Biochemist: The surface this nanobody covers is a patch of helices and loops on an anti-sigma factor antagonist from Nostocales.

The target is: MYSNVNTKIIQPSGFFDGKKGRQIHEEISKTITSDVTTILIDFQFVTFMDSSGFGTLLLTLKTVRQKKARLALCSINEQIKMILELSDTSKVFEVFPDQAAFMQTVTQY

The starting nanobody is: QLQLVESGGGLVQAGGSMRLSCAASRNIINYFVGWHRQAPGKQRELVAKIFDGLPKYADSVKGRFTISRDNTKNTVYLQMNSLKVEDTAVYYCAASDGFSGEEYWGQGTQVTVSS

Folding the sequences together gives this model.
Amino acid sequence: MYSNVNTKIIQPSGFFDGKKGRQIHEEISKTITSDVTTILIDFQFVTFMDSSGFGTLLLTLKTVRQKKARLALCSINEQIKMILELSDTSKVFEVFPDQAAFMQTVTQY
Amino acid sequence: QLQLVESGGGLVQAGGSMRLSCAASRNIINYFVGWHRQAPGKQRELVAKIFDGLPKYADSVKGRFTISRDNTKNTVYLQMNSLKVEDTAVYYCAASDGFSGEEYWGQGTQVTVSS
């Protein structure tokens, strides 16, 4: 299974605010190389996202696409789903139920 | 358990302005709060909703209505400008708990726009 070599998984926790989101954006920007082409953000330990955090998530998507890489999200809770619906961005992000579901898209049987 | 009380409704001439207030019985910082309206013989429809500083508007009110909130007063406002006769309705404040999803509704306030 070779998908993990090209994929970086980031697993934030707690409140996803503007400060945490900027830190993650900076980390992702430094992580994308010719060898790392996919970023998965796993939200299973995120309890709440505010509008500043959401703004950084949008910025992160832009940065990842500008670097010709893939951004995926997984394990978002109902509050984060409601933010995506409120902002009309539900179809802008690739969203998976969990890491295992995401991994099916990057591996074959 | 969360109580919402609307105020500010009444009679206004077309082209006029009005501000509705929704006072909450406790802190609503983690709530999705919005305004819905129901005209006679019509289904209730979303007018505007806000979470934190992120607003959303129905197309019919964009550019004319502004939703805002004052967290120090646990109050959400709907500023309605350039009012039209078709804006006549009962306006309801509604809040949804961001953690549980439980919904709460106010009693409604009448807005009547005369030509």
């Amino acid at each position: 299974m070779y998908s993990n070599v090209n994929t970086k998984i980031i697993q934030p926790s707690g409140f996803f605010d503007g400060k945490k989101g900027r830190q993650i954006h900076e980390e992702i920007s430094k992580t994308i190389t010719s060898d790392v082409t996919t970023i998965l953000i796993d939200f299973q330990f995120v309890t709440f996202m505010d509008s500043s955090g959401f703004g950084t998530l949008l910025l992160t998507l832009k940065t990842v696409r500008q670097k010709k890489a893939r951004l995926a999200l997984c394990s978002i809770n109902e509050q984060i789903k409601m933010i995506l619906e409120l902002s009309d961005t539900s179809k802008v992000f690739e969203v998976f139920p969990d890491q295992a579901a995401f991994m099916q898209t990057v591996t074959q049987y | 358990q969360l109580q919402l009380v609307e105020s500010g409704g009444g009679l206004v001439q077309a082209g006029g302005s009005m501000r509705l207030s929704c006072a909450a019985s406790r802190n609503i910082i983690n709530y999705f709060v919005g305004w819905h309206r129901q005209a006679p013989g019509k289904q209730r429809e979303l007018v505007a909703k806000i979470f934190d500083g992120l607003p959303k508007y129905a197309d019919s009110v964009k550019g004319r209505f502004t939703i805002s909130r004052d967290n120090t007063k646990n109050t959400v406002y709907l500023q309605m400008n350039s009012l039209k006769v078709e804006d006549t309705a009962v306006y309801y404040c509604a809040a949804s708990d961001g953690f549980s999803g439980e919904e709460y509704w106010g009693q409604g306030t009448q807005v009547t726009v005369s030509s």

What lies in that patch?

Structural biologist: The target's loops supply Phe15, Phe48, Asp50 and Asp88, and its helices supply Ser51, Met82, Ile83 and Leu86. Numbering is sequential along each chain, with no antibody scheme. The structures and binding effects are a model's predictions, presumably reasonable but not measured.

Biochemist: In the binder's CDR2 loop, Asp52 hydrogen-bonds to target Ser51 but sits near the like-charged target Asp50. Would Asp52Tyr hurt binding?

Structural biologist: Yes, it's predicted to hurt badly. The nanobody has no reliable placement, suggesting that those hydrogen bonds outweigh the repulsion, or that the ring doesn't fit.

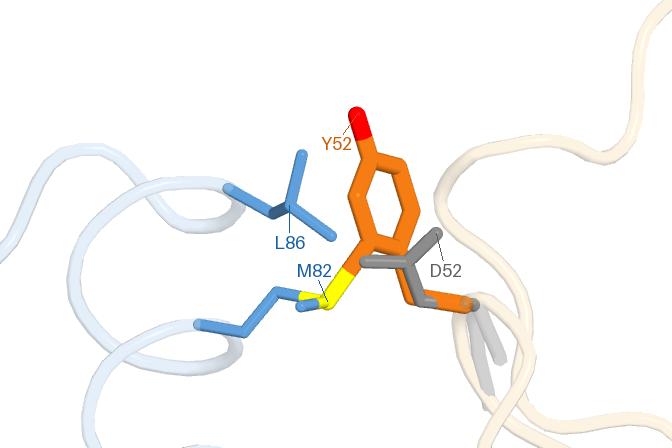
Asp52Tyr near target Met82 and Leu86, with the old binder overlaid on the new pose, the old side chain gray, the new orange and target residues blue. Each close-up shows one of several predicted models, with close polar atoms joined by dashes; the discussion ignores those that don't recur across predictions.

Biochemist: Binder Leu54 rests against target Leu86. Is Leu54Trp a help, a hindrance or neither?

Structural biologist: A major predicted hindrance. The binding mode becomes uncertain, perhaps because the indole is too bulky.

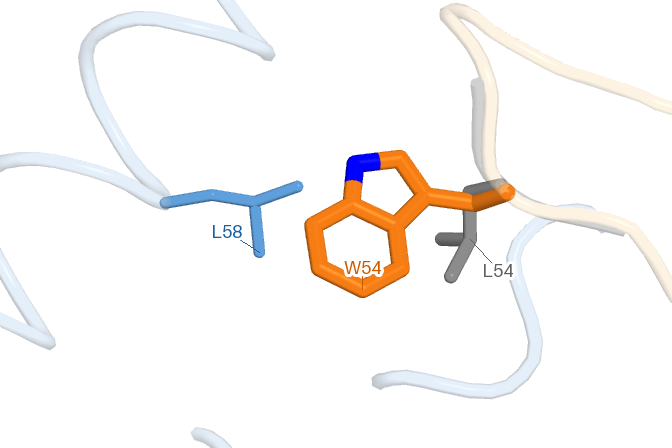
Leu54Trp near target Leu58, with the old binder overlaid on the new pose.

Biochemist: Phe32, in CDR1, lies on target Met82 and Ile83. Any penalty from Phe32Tyr?

Structural biologist: Yes, a large computed penalty, with no convincing complex. That greasy surface may be a poor home for a hydroxyl.

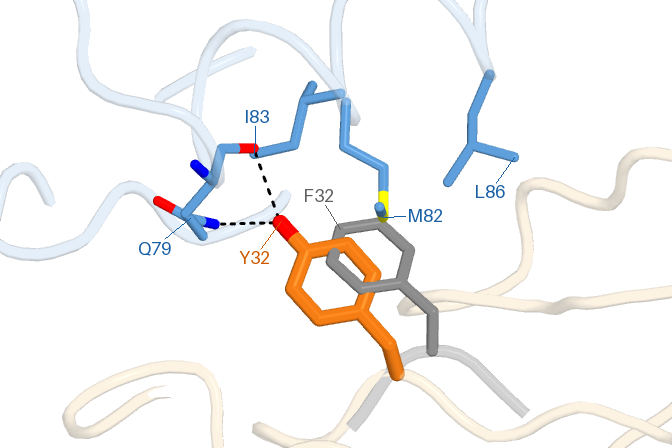
Phe32Tyr with target Gln79, Met82, Ile83 and Leu86.

Biochemist: Asn30, also in CDR1, touches target Phe48. Does Asn30Tyr gain or lose affinity?

Structural biologist: It gains predicted affinity and becomes the best design so far. Tyrosine still meets target Phe48, probably offering it a broader surface, and the backbone of binder Asp52 adds a hydrogen bond to target Ser51.

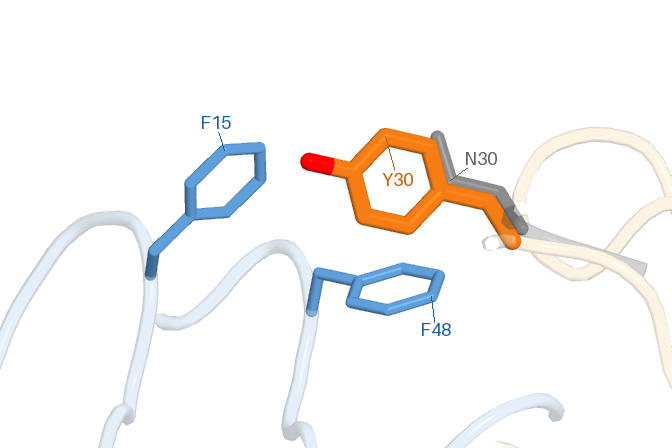
Asn30Tyr with target Phe15 and Phe48.

Biochemist: Lys56, in CDR2, forms a salt bridge with target Asp88, touches target Leu86 and hydrogen-bonds to target Glu85's backbone. What would you expect from Lys56His?

Structural biologist: Expect weaker binding. Histidine touches target Leu86 and bonds to its backbone, but that apparently cannot replace the salt bridge.

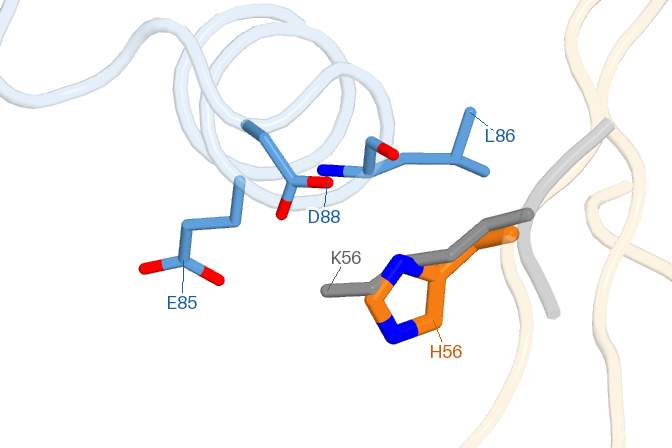
Lys56His with target Glu85, Leu86 and Asp88.

Biochemist: Ser96, in CDR3, only grazes target Met82. Would Ser96Thr hurt?

Structural biologist: No, it's actually predicted to help, and it is carried forward with Tyr30. Threonine settles against target Met82, plausibly through its extra methyl group.

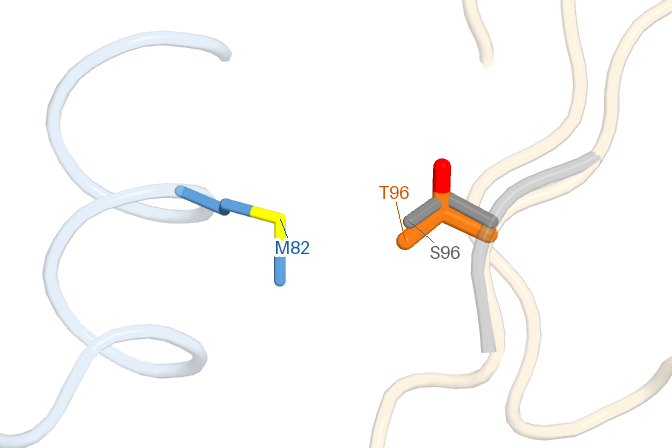
Ser96Thr with target Met82.

Biochemist: Ile50, in CDR2, makes no lasting contact with the target. Your verdict on Ile50Val?

Structural biologist: Neither help nor hindrance in the model. Valine doesn't engage the target either, and isoleucine stays.

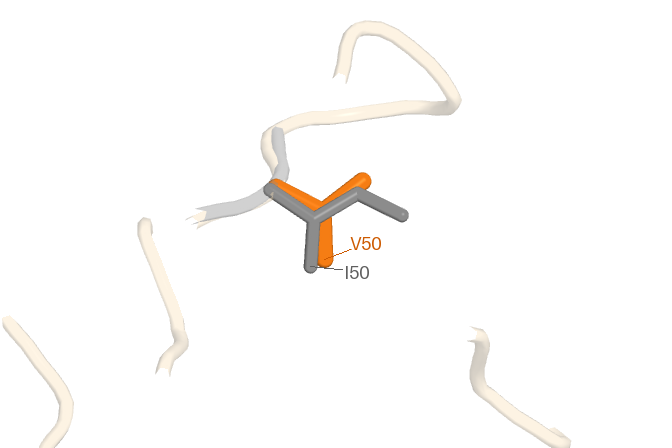
Ile50Val, with no target residue close enough to draw.

Biochemist: Binder Tyr30 now lies against target Phe15 and Phe48. Is there a cost to Tyr30Leu?

Structural biologist: Yes, a steep predicted cost. Leucine keeps target Phe48 but loses target Phe15. Binder Thr96 also leaves target Met82, and binder Asp52 loses its backbone bond to target Ser51, so the ring may help seat the whole nanobody.

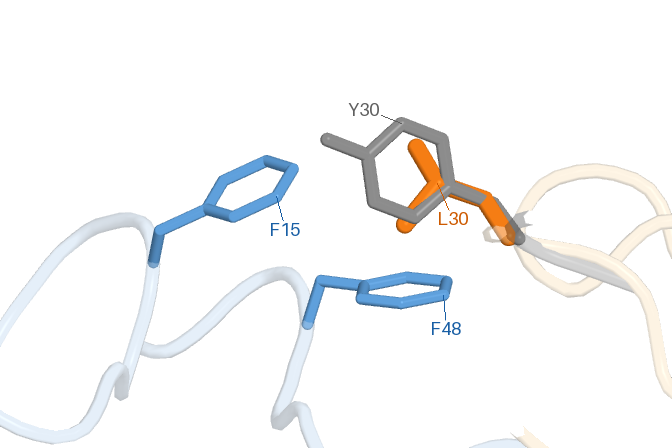
Tyr30Leu with target Phe15 and Phe48.

Biochemist: Binder Lys56 still reaches target Glu85, Leu86 and Asp88. Does Lys56Val gain or lose against the best design so far?

Structural biologist: It loses a great deal of modelled affinity, and no dependable pose emerges. Short, neutral valine presumably supplies neither lysine's reach nor its charge.

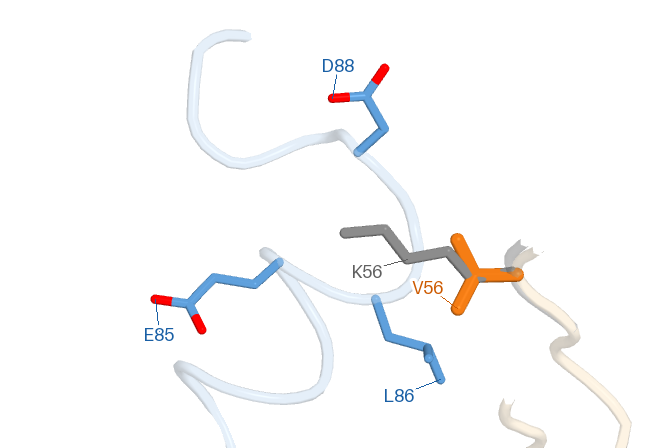
Lys56Val with target Glu85, Leu86 and Asp88.

Biochemist: Phe51, in CDR2, spans target Phe48, Asp50 and Ile83. What should I expect from Phe51Val?

Structural biologist: Expect much weaker binding. The model cannot place the binder with confidence, probably because valine is too small to bridge the target's loop and helix.

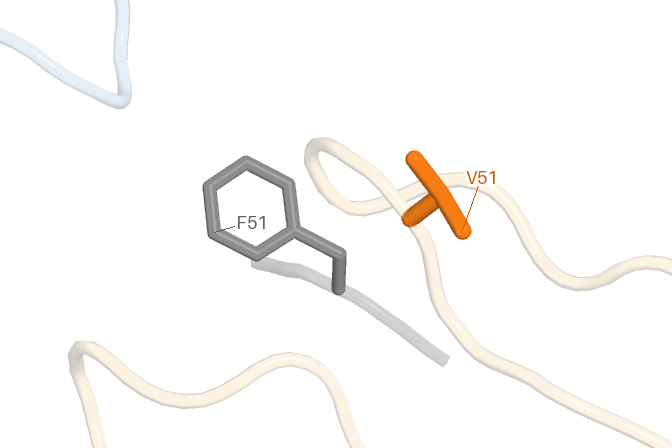
Phe51Val, with the old binder overlaid on the new pose and no target residue close enough to draw.

Biochemist: Binder Asp52 holds target Ser51 through side chain and backbone, still beside target Asp50. Would reversing its charge with Asp52Lys hurt?

Structural biologist: Yes, it's predicted to hurt severely, leaving the pose in doubt. Tyrosine and lysine both remove the repulsion and both fare badly, so aspartate's compact hydrogen bonding seems to matter more.

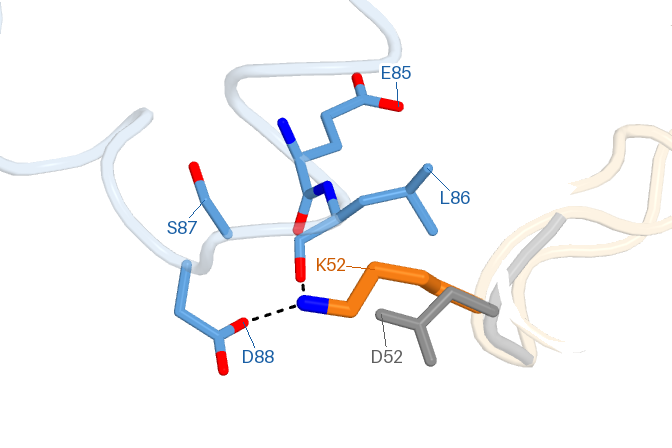
Asp52Lys near target Glu85, Leu86 and Asp88, with the old binder overlaid on the new pose.

Biochemist: Phe99, in CDR3, leans on target Phe48. How do you judge Phe99Leu?

Structural biologist: A predicted hindrance. Leucine still touches target Phe48, and binder Leu54 picks up target Phe54, but binder Phe32 and Thr96 lose target Gln79 and Met82, respectively. Removing the ring may shift how the binder sits.

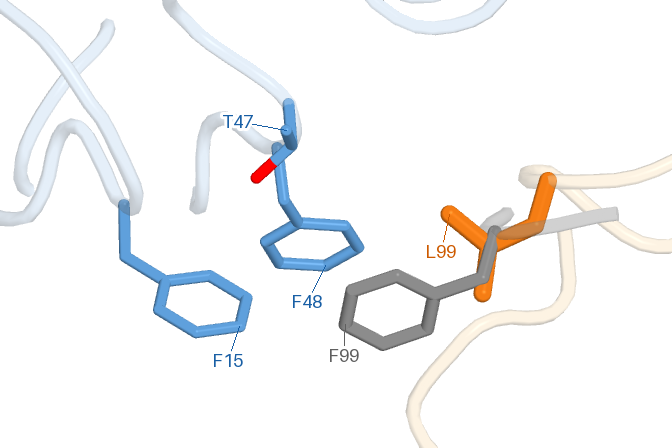
Phe99Leu with target Phe15, Thr47 and Phe48.

Biochemist: Any penalty from Phe99Tyr, at that same contact with target Phe48?

Structural biologist: None; it's a computed bonus, and the mutation joins the best design so far. Tyrosine has the same partner, so the contacts don't explain the gain.

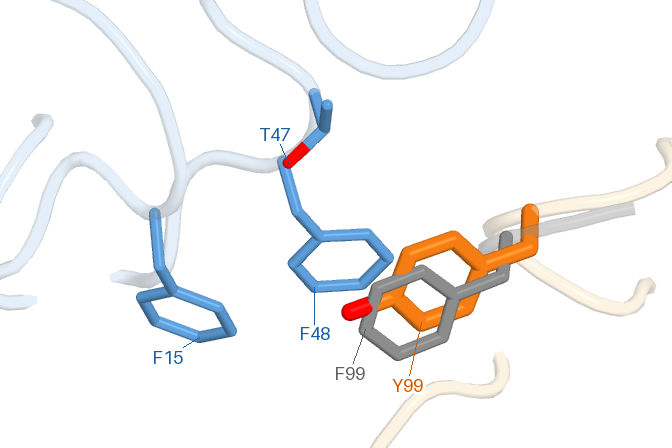
Phe99Tyr with target Phe15, Thr47 and Phe48.

Biochemist: Binder Phe32 now covers target Met82, Ile83 and Leu86. In this background, does Phe32Tyr gain or lose affinity?

Structural biologist: It again loses heavily in the prediction. Tyrosine hydrogen-bonds to target Gln79 and to the backbones of target Gln79 and Ile83, but no longer packs against the latter. Binder Phe51 gains target Leu86, and binder Leu54 gains target Ile83. These additions apparently don't repay the cost of burying a hydroxyl and rearranging the packing.

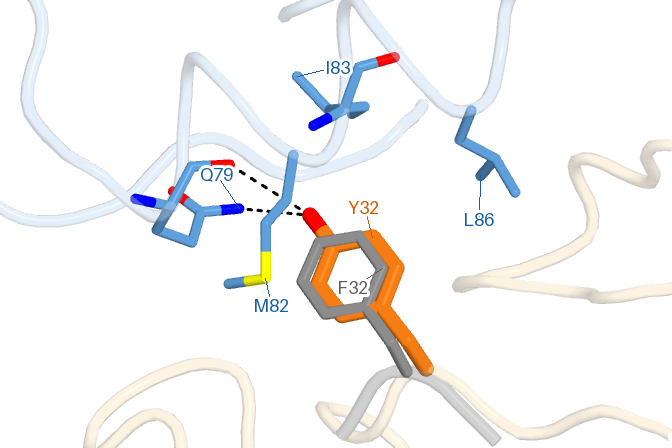
Phe32Tyr with target Gln79, Met82, Ile83 and Leu86.

Biochemist: Going into this round, binder Leu54 sits against target Ser51. What do you expect of Leu54Tyr?

Structural biologist: Expect far weaker binding, with no trustworthy arrangement of the pair. Like tryptophan, tyrosine may crowd this spot.

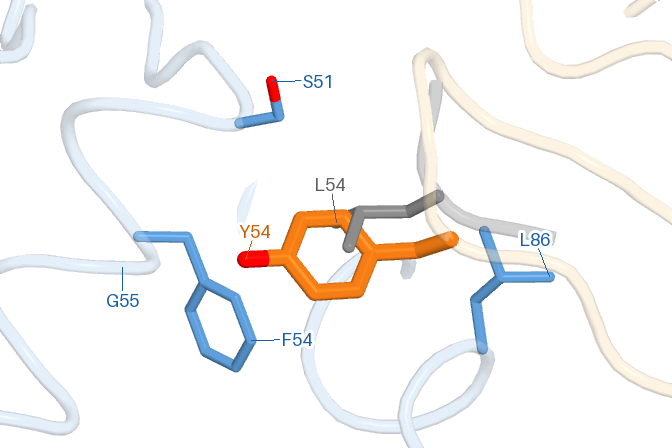
Leu54Tyr with target Ser51, Phe54, Gly55 and Leu86.

Biochemist: Binder Tyr99 rests on target Phe48. Would Tyr99Pro hurt?

Structural biologist: Yes, it's predicted to hurt. Proline keeps that contact and adds target Gln79, but it lacks an aromatic face and may constrain the loop awkwardly.

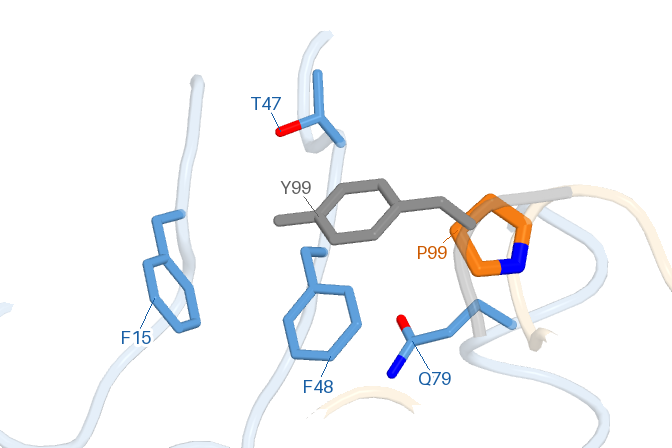
Tyr99Pro with target Phe15, Thr47, Phe48 and Gln79.

Biochemist: Back to binder Leu54, against target Ser51. What's the verdict on Leu54His?

Structural biologist: A serious modelled hindrance, and the placement is again unreliable. Even this smaller, more polar ring does poorly, which suggests that leucine's aliphatic shape matters.

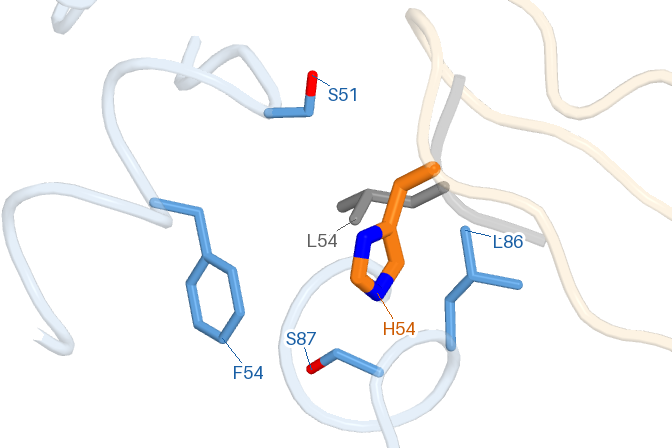
Leu54His with target Ser51, Phe54, Leu86 and Ser87.

Biochemist: Any penalty from Phe32Asn, replacing the ring on target Met82, Ile83 and Leu86?

Structural biologist: Yes, a heavy predicted one, without a well-defined complex. A small polar amide probably cannot cover those hydrophobic side chains.

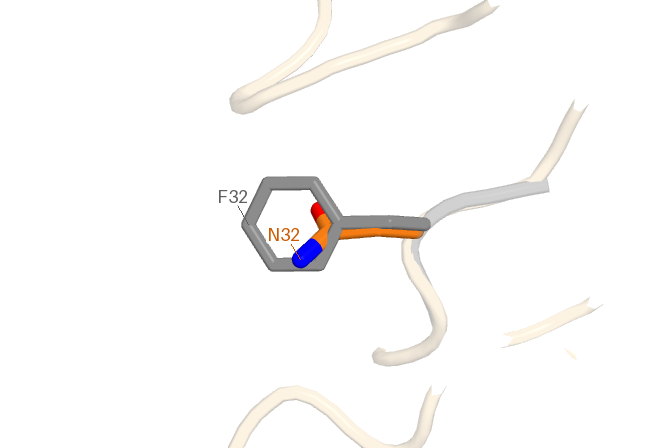
Phe32Asn, with the old binder overlaid on the new pose and no target residue close enough to draw.

Biochemist: Binder Lys56 lies along target Leu86 and pairs with target Asp88. Does Lys56Phe raise or lower affinity?

Structural biologist: It lowers predicted affinity. Phenylalanine keeps target Leu86 but gives up the salt bridge. As with histidine, the retained packing may explain why it suffers less than valine.

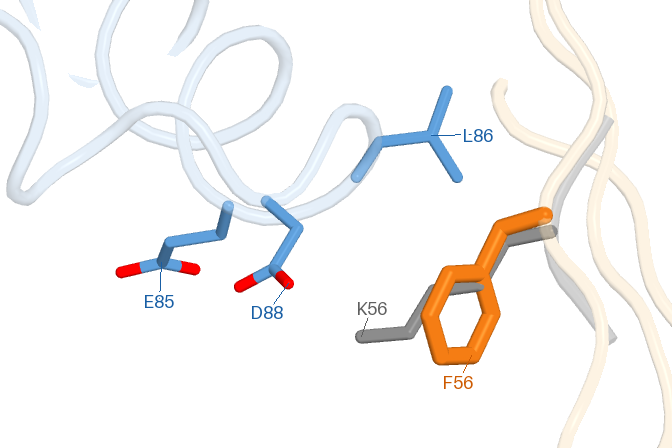
Lys56Phe with target Glu85, Leu86 and Asp88.

Biochemist: Which design is best overall?

Structural biologist: Asn30Tyr/Ser96Thr/Phe99Tyr, which has a confidently modelled interface and is predicted to bind far better than the start.

Its sequence is: QLQLVESGGGLVQAGGSMRLSCAASRNIIYYFVGWHRQAPGKQRELVAKIFDGLPKYADSVKGRFTISRDNTKNTVYLQMNSLKVEDTAVYYCAATDGYSGEEYWGQGTQVTVSS

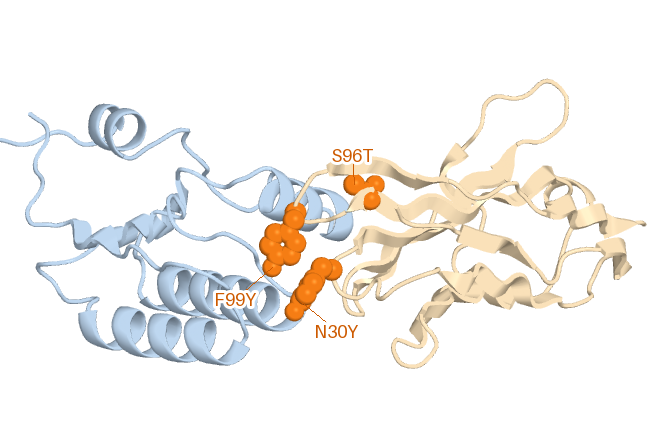
The whole final complex, with the target pale blue, the binder pale orange and side chains that differ from the start as orange spheres.

Biochemist: So what does this target want from a binder?

Structural biologist: The predictions favor aromatic rings around target Phe48, with tyrosine the best of those tried at binder positions 30 and 99. On the target's hydrophobic helical face of Met82, Ile83 and Leu86, they favor binder Phe32, with binder Phe51 bridging to the loop and binder Thr96 a likely help near the methionine. In CDR2 they also favor Asp52 for hydrogen bonds to target Ser51, aliphatic Leu54, and long, positive Lys56 for target Asp88. Binder Lys49 touches target Leu86 too, but no mutation tests it.

In the binder, they argue against polar groups at 32, rings at 54, losing the aromatics at 30, 51 or 99, neutralizing 56, and replacing Asp52 merely because a like charge sits nearby.